User: The target is a DUF4258 domain-containing protein from Cyanophyceae.

Target sequence: MPIDFPYILTNHARKRIMQRGISLDWIVRVLENPDHEEADAEDPELFKAWGYIPESGDRVVCVVYNETTDPWRIVTAYFDRAPWDR

Starting nanobody, numbered sequentially like the target: QVQLVESGGGLVQAGGSLRLSCAASRRIFRRRPLAWFRQAPGKEREFVAKIGRILGTATYGDSVKGRFTISRDNAEYLVYLQMDSLKPEDTAVYYCAADKRGSRGRSPEDAYYWGQGTQVTVSS

A model of the two together, with the target as the first chain:
Amino acid sequence: MPIDFPYILTNHARKRIMQRGISLDWIVRVLENPDHEEADAEDPELFKAWGYIPESGDRVVCVVYNETTDPWRIVTAYFDRAPWDR
Amino acid sequence: QVQLVESGGGLVQAGGSLRLSCAASRRIFRRRPLAWFRQAPGKEREFVAKIGRILGTATYGDSVKGRFTISRDNAEYLVYLQMDSLKPEDTAVYYCAADKRGSRGRSPEDAYYWGQGTQVTVSS
């Protein structure tokens, strides 16, 4: 992981995210300027951010993160349907 | 309650430079991408520049690329717009804006929190 990765990410979460084929660079990009973001319906400490990833064939990545720590903590990430097409 | 305040507008000759500042509350500054928009008389509000909330990744409108630079001062909770090589067509009210969460698919007016604006006038 690059020394300038600006978020908390456990080794367990990193392994799962990378097994899904999601680059850490994509997580940074999505969180930096998300196309859409909303609070998690069940956990008020969690937020979801979505963004297009052109190099993945324009798939959308959802990043789930906790904003109560500094830096923020990445909980998980996965490919998802765009919430703005629903 | 509006928590974005622009300053630094004024009258400047064509070819000159001006730096605009936007002061934001800590909560807004830390959590939301910040942007500059502008509006000339009789025209719709036009995107100028946006800066990411963590790394400060910048994007620009086509009409200002190469002439304007957006940046942030994380210690003072300030965003700057450095405007170089100014032209009369850059004359507008410039607005600082904070992206609301969940803004995709909404009109620009509803998708942002807005400052009050600062006038920039570029004379030939």

Advisor: All structures and outcomes here come from a structural model, so they are plausible but unverified predictions.

User: The first trial replaces the binder's Ile51 with Gln and Arg101 with Val. Sort it: stronger binder, weaker binder, or no change.

Advisor: A much weaker binder is predicted, with no reliable pose. Ile51 in CDR2 only grazes the target, but Arg101 in CDR3 packs on target Phe47 and forms salt bridges with Glu37 and Glu67. Valine lacks that reach and charge, which may explain the loss.

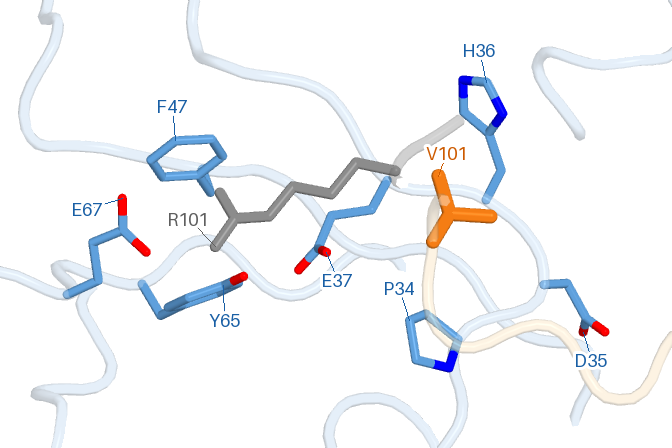
Arg101 to Val, overlaid on the earlier pose near Glu37, Phe47 and Glu67, with the old side chain gray, the new one orange and target residues blue. Each close-up shows one of several predicted models, with close polar atoms joined by dashes; some don't hold up in repeat predictions, and the text doesn't count them.

User: After Ile51 to Thr and Gly52 to Arg, does the nanobody bind more or less avidly?

Advisor: Far less avidly, the model suggests, and its placement becomes uncertain. Gly52 lightly touches target Glu32 and Asn33, so arginine may not fit, though Thr51 could also contribute.

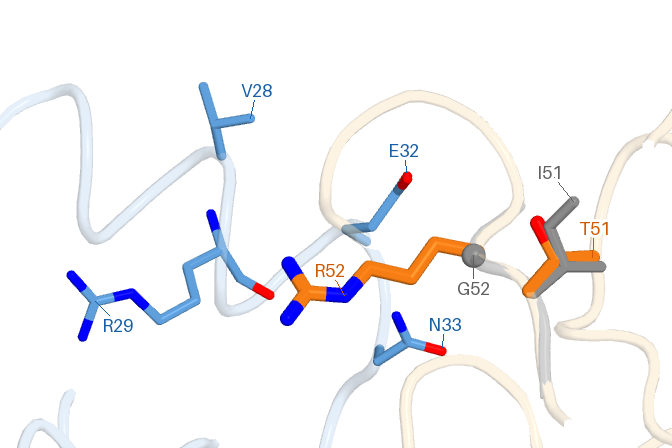
Gly52 to Arg and Ile51 to Thr, overlaid on the earlier pose near target Glu32 and Asn33.

User: Are Ile54 to Pro and Asp99 to Leu likely to strengthen binding?

Advisor: No, they probably weaken it, leaving no dependable pose. Ile54 packs on target Pro6 and Tyr7, and its backbone hydrogen-bonds to Glu32. Proline has no backbone NH to donate, a plausible cause. Asp99 has no lasting target contact.

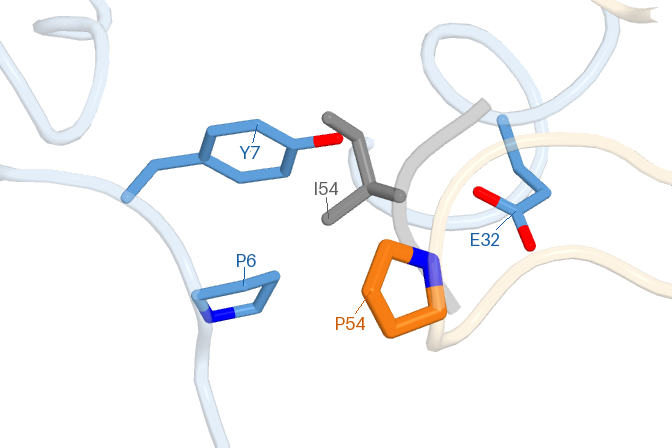
Ile54 to Pro, overlaid on the earlier pose near target Pro6, Tyr7 and Glu32.

User: Say what Ile54 to Thr, Leu55 to Asp and Ser103 to Leu do to the interaction.

Advisor: They are predicted to loosen it greatly, and no clear pose emerges. Ile54 and Leu55 cover a nonpolar target patch of Pro6, Tyr7 and Val28. Polar replacements probably suit it poorly, and Asp55 may repel target Glu32. Ser103 only brushes target His36.

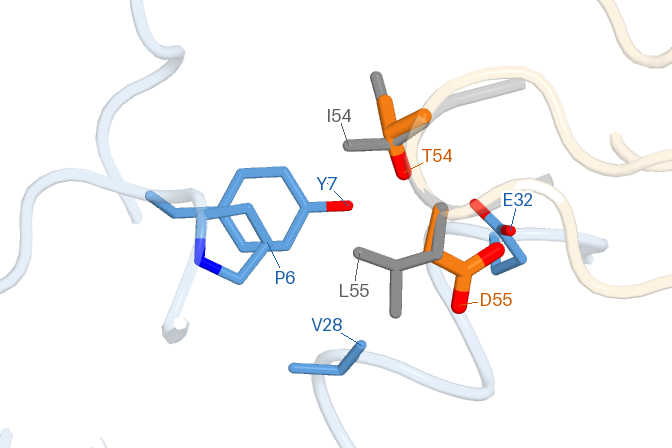
Ile54 to Thr and Leu55 to Asp, overlaid on the earlier pose near target Pro6, Tyr7, Val28 and Glu32.

User: Do Arg31 to Lys, Gly105 to Tyr and Arg106 to Tyr hurt or help?

Advisor: Neither, in the prediction, so the starting sequence remains the working design. Arg31 in CDR1 forms a salt bridge with target Glu67, which Lys31 hardly reaches, so that bridge seems dispensable. Positions 105 and 106 make no stable target contact before or after.

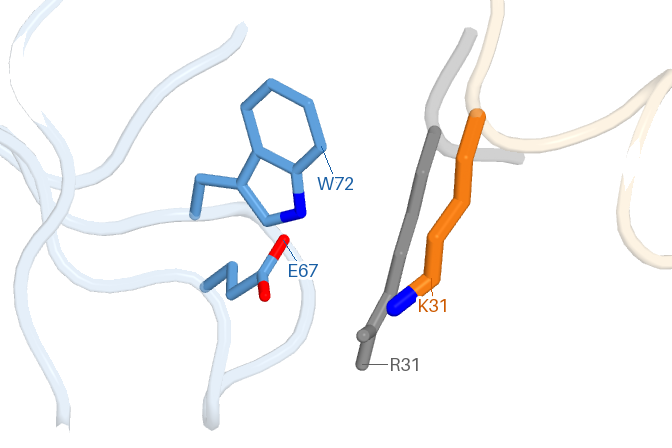
Arg31 to Lys beside target Glu67 and Trp72.

User: How would you sort Gly56 to Lys with Arg104 to Ala: stronger, weaker or unchanged?

Advisor: Weaker in the model, with no trustworthy pose. Arg104 pairs with target Asp35 and rests on Trp84, contacts beyond alanine's reach. Gly56 hydrogen-bonds through its backbone to target Glu32, and lysine might distort that arrangement. Either replacement could be responsible.

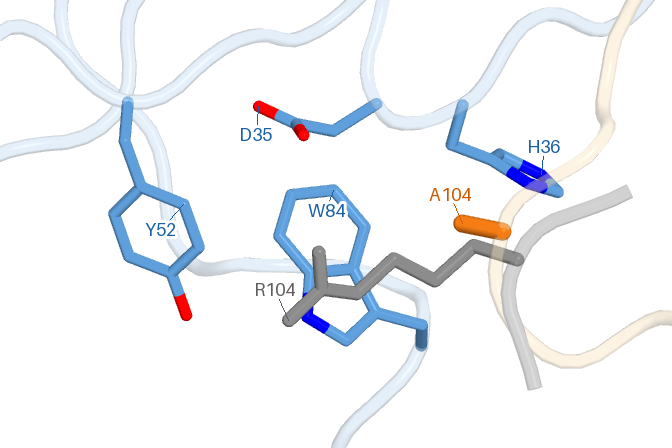
Arg104 to Ala near target Asp35, His36 and Trp84.

User: After Arg31 to Thr, Leu55 to Val and Arg101 to Lys, is binding more or less avid?

Advisor: More avid, it is predicted, and this becomes the working design. Thr31 gives up the salt bridge but packs on target Glu67 and Trp72. Lys101 retains the Glu67 bridge and Phe47 packing, exchanging the Glu37 bridge for a hydrogen bond to target Tyr65. Val55 makes fewer nonpolar contacts but still holds target Glu32. Binder Arg30 also gains a hydrogen bond to the target's Thr69 backbone. No replacement can be credited alone.

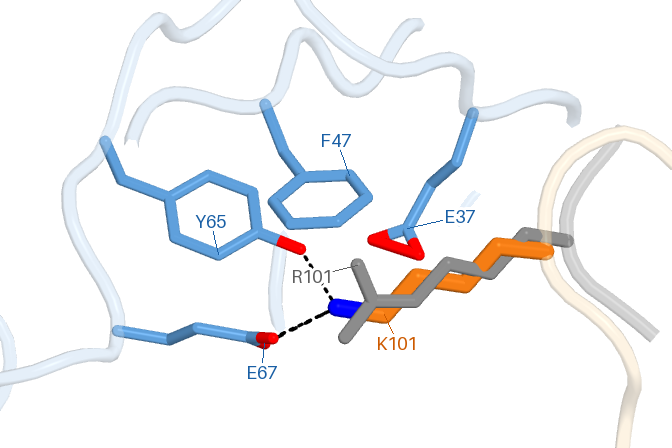
Arg101 to Lys among target Glu37, Phe47, Tyr65 and Glu67.

User: Is Arg53 to His with Ile54 to Tyr likely to strengthen binding?

Advisor: No, it probably weakens it sharply, and the pose is unresolved. Arg53 hydrogen-bonds to the target's Leu31 backbone, lies against Pro34 and Trp72, and pairs with Glu37. Shorter, mostly neutral histidine is unlikely to do all that. Tyrosine may also crowd the space Ile54 fills beside target Pro6, Tyr7 and Trp72.

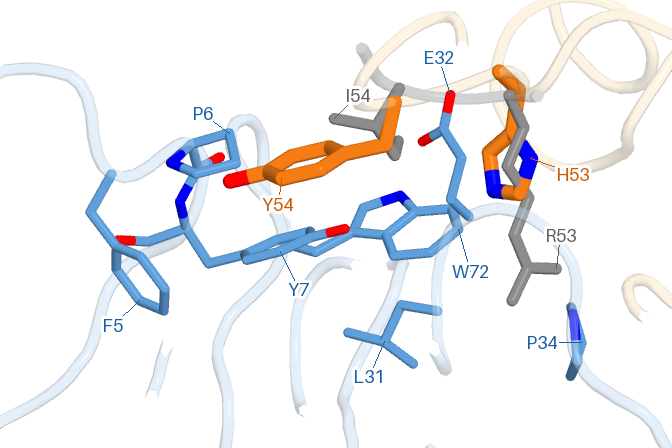
Ile54 to Tyr and Arg53 to His, overlaid on the earlier pose near target Pro6, Tyr7, Leu31 and Trp72.

User: What do Pro33 to Asn and Ile54 to Leu do to the interaction?

Advisor: They tighten it in the model, and both enter the working design. Where binder Pro33 makes only glancing contact, asparagine hydrogen-bonds to the target's Glu32 backbone. Leu54 shifts from target Pro6 and Tyr7 toward Phe5, Leu31 and Glu32, while keeping Trp72. Leucine branches farther from the backbone, which may fit better. These gains apparently outweigh losing the backbone hydrogen bond between binder Gly102 and target Glu37.

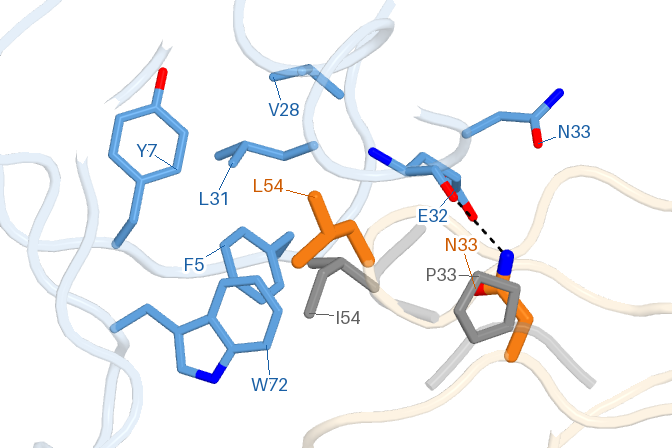
Ile54 to Leu and Pro33 to Asn near target Phe5, Leu31, Glu32 and Trp72.

User: Say whether Gly52 to Ala, Arg53 to Met and Leu54 to Ile hurt or help.

Advisor: They hurt predicted binding badly, and no convincing pose remains. Methionine cannot reproduce Arg53's salt bridge to target Glu37, and Ala52 adds bulk near target Glu32. Isoleucine at 54 is compatible with the earlier poses, so it is the least likely cause.

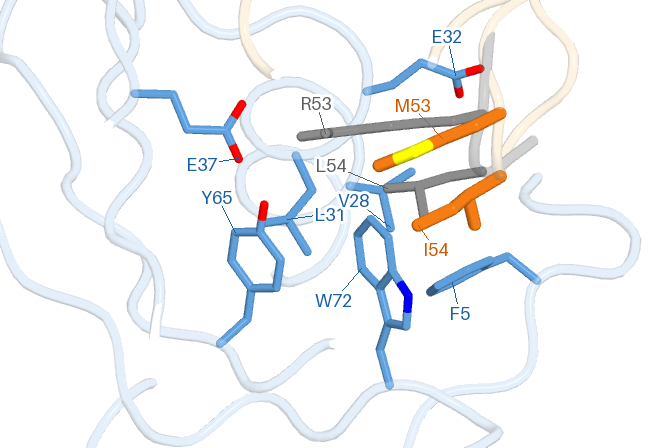
Leu54 to Ile and Arg53 to Met, overlaid on the earlier pose near target Leu31, Glu32, Glu37 and Trp72.

User: Stronger, weaker or no change for Gly52 to Ala with Val55 to Ile?

Advisor: Much weaker, by prediction, with no settled pose. Val55 packs on target Val28 and Glu32, and isoleucine adds just one carbon. Suspicion falls more on Ala52, since the loop may need glycine's small size or backbone freedom.

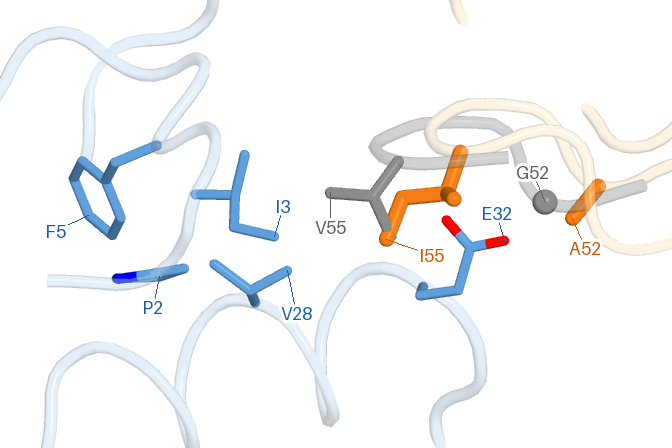
Val55 to Ile and Gly52 to Ala near target Phe5, Val28 and Glu32.

User: With Arg26 to Glu, Thr31 to Pro and Gly52 to Pro, does it bind more or less avidly?

Advisor: Far less avidly, the model indicates, without a credible pose. Arg26 pairs with target Asp70, which glutamate should repel. The prolines could bend both CDR1, where Thr31 meets target Glu67 and Trp72, and CDR2. The effects cannot be separated.

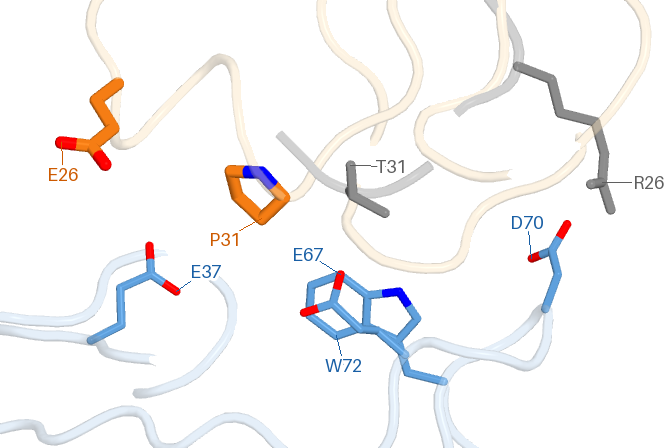
Thr31 to Pro and Arg26 to Glu near target Glu67, Asp70 and Trp72.

User: Are Arg26 to Tyr, Arg53 to Lys and Leu54 to Phe likely to strengthen binding?

Advisor: No, they probably weaken it severely, and the placement is unreliable. Tyr26 removes the charge facing target Asp70. Lys53 keeps its charge but lacks the branched group that may let arginine bridge target Leu31 and Glu37. Phe54 may be too bulky beside target Leu31 and Trp72.

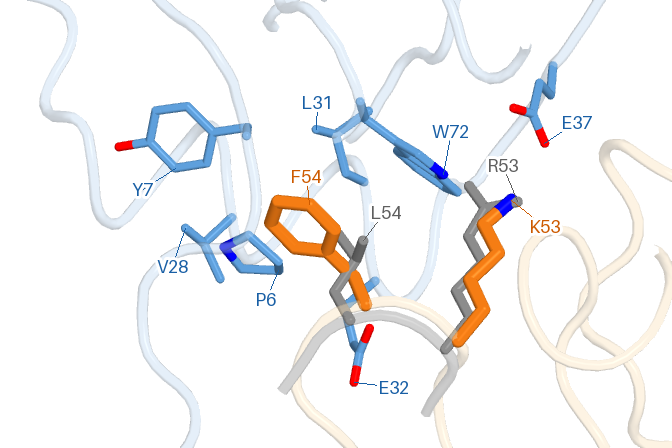
Leu54 to Phe and Arg53 to Lys near target Leu31, Glu32, Glu37 and Trp72.

User: Say what Thr31 to Arg, Leu34 to Met and Lys101 to Tyr do to the interaction.

Advisor: They loosen it greatly in the prediction. Tyr101 only skims target Glu37, and Arg31 takes over lysine's site among target Glu37, Phe47, Tyr65 and Glu67. Binder Arg26 and Arg30 lose their salt bridges to target Asp70, suggesting that filling the site from CDR1 displaces that loop. Position 34 makes no steady contact either way.

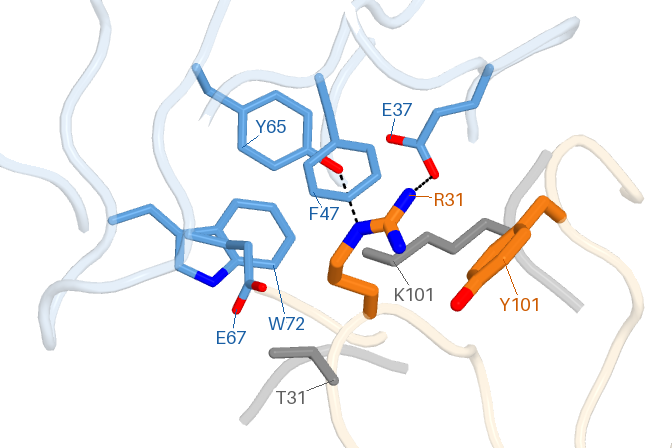
Thr31 to Arg and Lys101 to Tyr among target Glu37, Phe47, Tyr65 and Glu67.

User: Do Val55 to Ile, Arg106 to Lys and Tyr112 to Glu hurt or help?

Advisor: They help predicted binding, and all three join the working design. Ile55 keeps valine's contacts with target Val28 and Glu32, and binder Thr57 now packs on Glu32. Positions 106 and 112 stay off the interface, so the contacts explain little of the gain. Ile55's tolerance here does further implicate Ala52 in their earlier pairing.

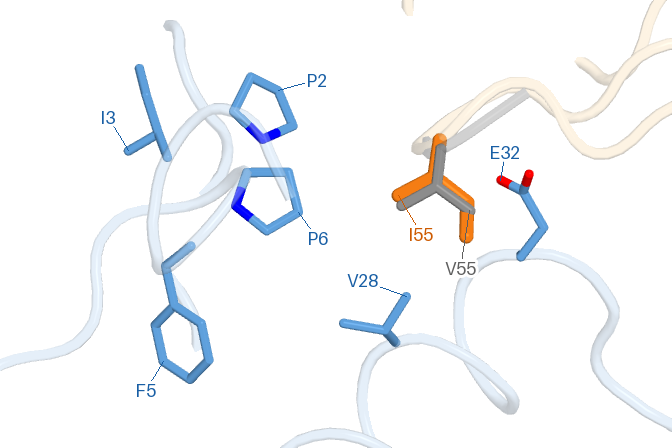
Val55 to Ile near target Pro6, Val28 and Glu32.

User: Sort Thr31 to Lys, Ile55 to Leu and Lys101 to Arg: stronger, weaker or unchanged.

Advisor: Much weaker, according to the model. Leu55 and Arg101 preserve the old contacts, and Lys31 even adds a salt bridge to target Glu67. However, binder Arg30 loses its hydrogen bond to that residue's backbone, Lys50 loses one to target Asn33, and Leu54 leaves target Trp72. These shifts may contribute, but hardly explain so large a drop.

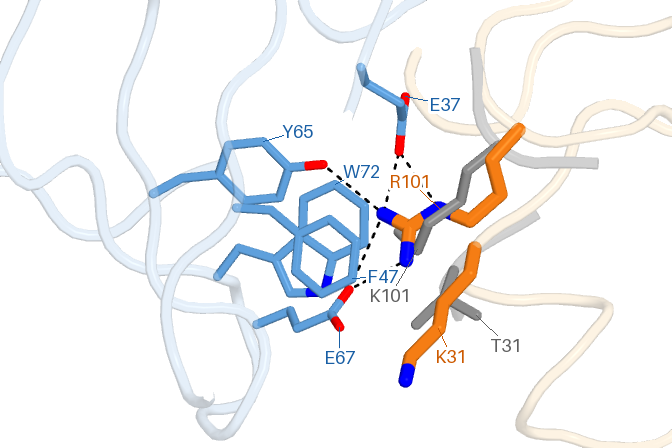
Lys101 to Arg and Thr31 to Lys near target Glu37, Tyr65, Glu67 and Trp72.

User: After Ile28 to Asp, Ala58 to Thr and Lys101 to Arg, is binding more or less avid?

Advisor: Apparently neither; predicted binding is about the same, so the working design stands. Positions 28 and 58 have no persistent target contact. Arg101 keeps lysine's links to target Glu37, Phe47, Tyr65 and Glu67, while minor gains and losses appear elsewhere. This points toward Lys31 or Leu55 as the previous trial's problem.

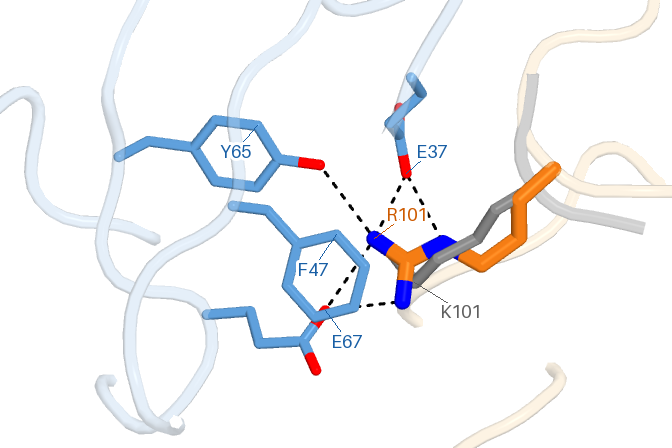
Lys101 to Arg among target Glu37, Phe47, Tyr65 and Glu67.

User: Which design is best overall?

Advisor: The working design, which carries Thr31, Asn33, Leu54, Ile55, Lys101, Lys106 and Glu112. It has a confidently modelled interface and is predicted to bind far better than the start.

Final sequence: QVQLVESGGGLVQAGGSLRLSCAASRRIFRTRNLAWFRQAPGKEREFVAKIGRLIGTATYGDSVKGRFTISRDNAEYLVYLQMDSLKPEDTAVYYCAADKKGSRGKSPEDAEYWGQGTQVTVSS

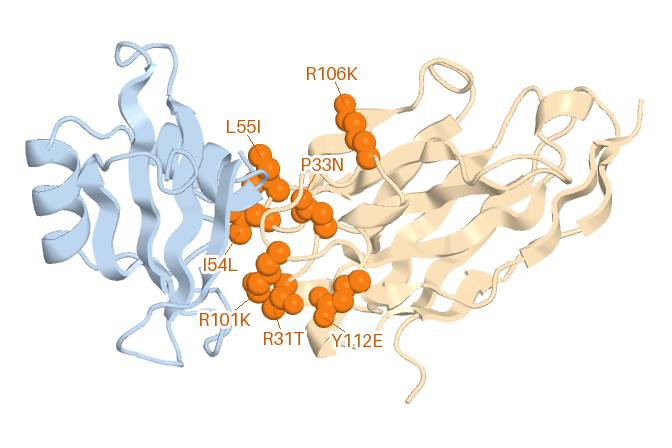
The final complex, with the target pale blue, the binder pale orange and side chains that differ from the start as orange spheres.

User: What does this target want from a binder?

Advisor: The predictions favor positive side chains against its acidic residues: Arg26 and Arg30 for target Asp70, Arg53 for Glu37, Arg104 for Asp35, and lysine or arginine at 101 between Glu37 and Glu67.

They also favor a CDR2 whose backbone from 53 to 57 hydrogen-bonds to Glu32 on the target's helix. Leucine at 54 and a branched aliphatic residue at 55 cover the neighboring nonpolar patch, including target Pro6, Val28, Leu31 and Trp72. In CDR1, the best design pairs a small Thr31 with a hydrogen-bonding Asn33.

Every trial changes several residues, so individual preferences are inferences. With that caution, the predictions argue against replacing Gly52 or Arg53, putting proline, polar or aromatic residues at 54, placing an acid at 55, or removing the positive charge at 26, 101 or 104.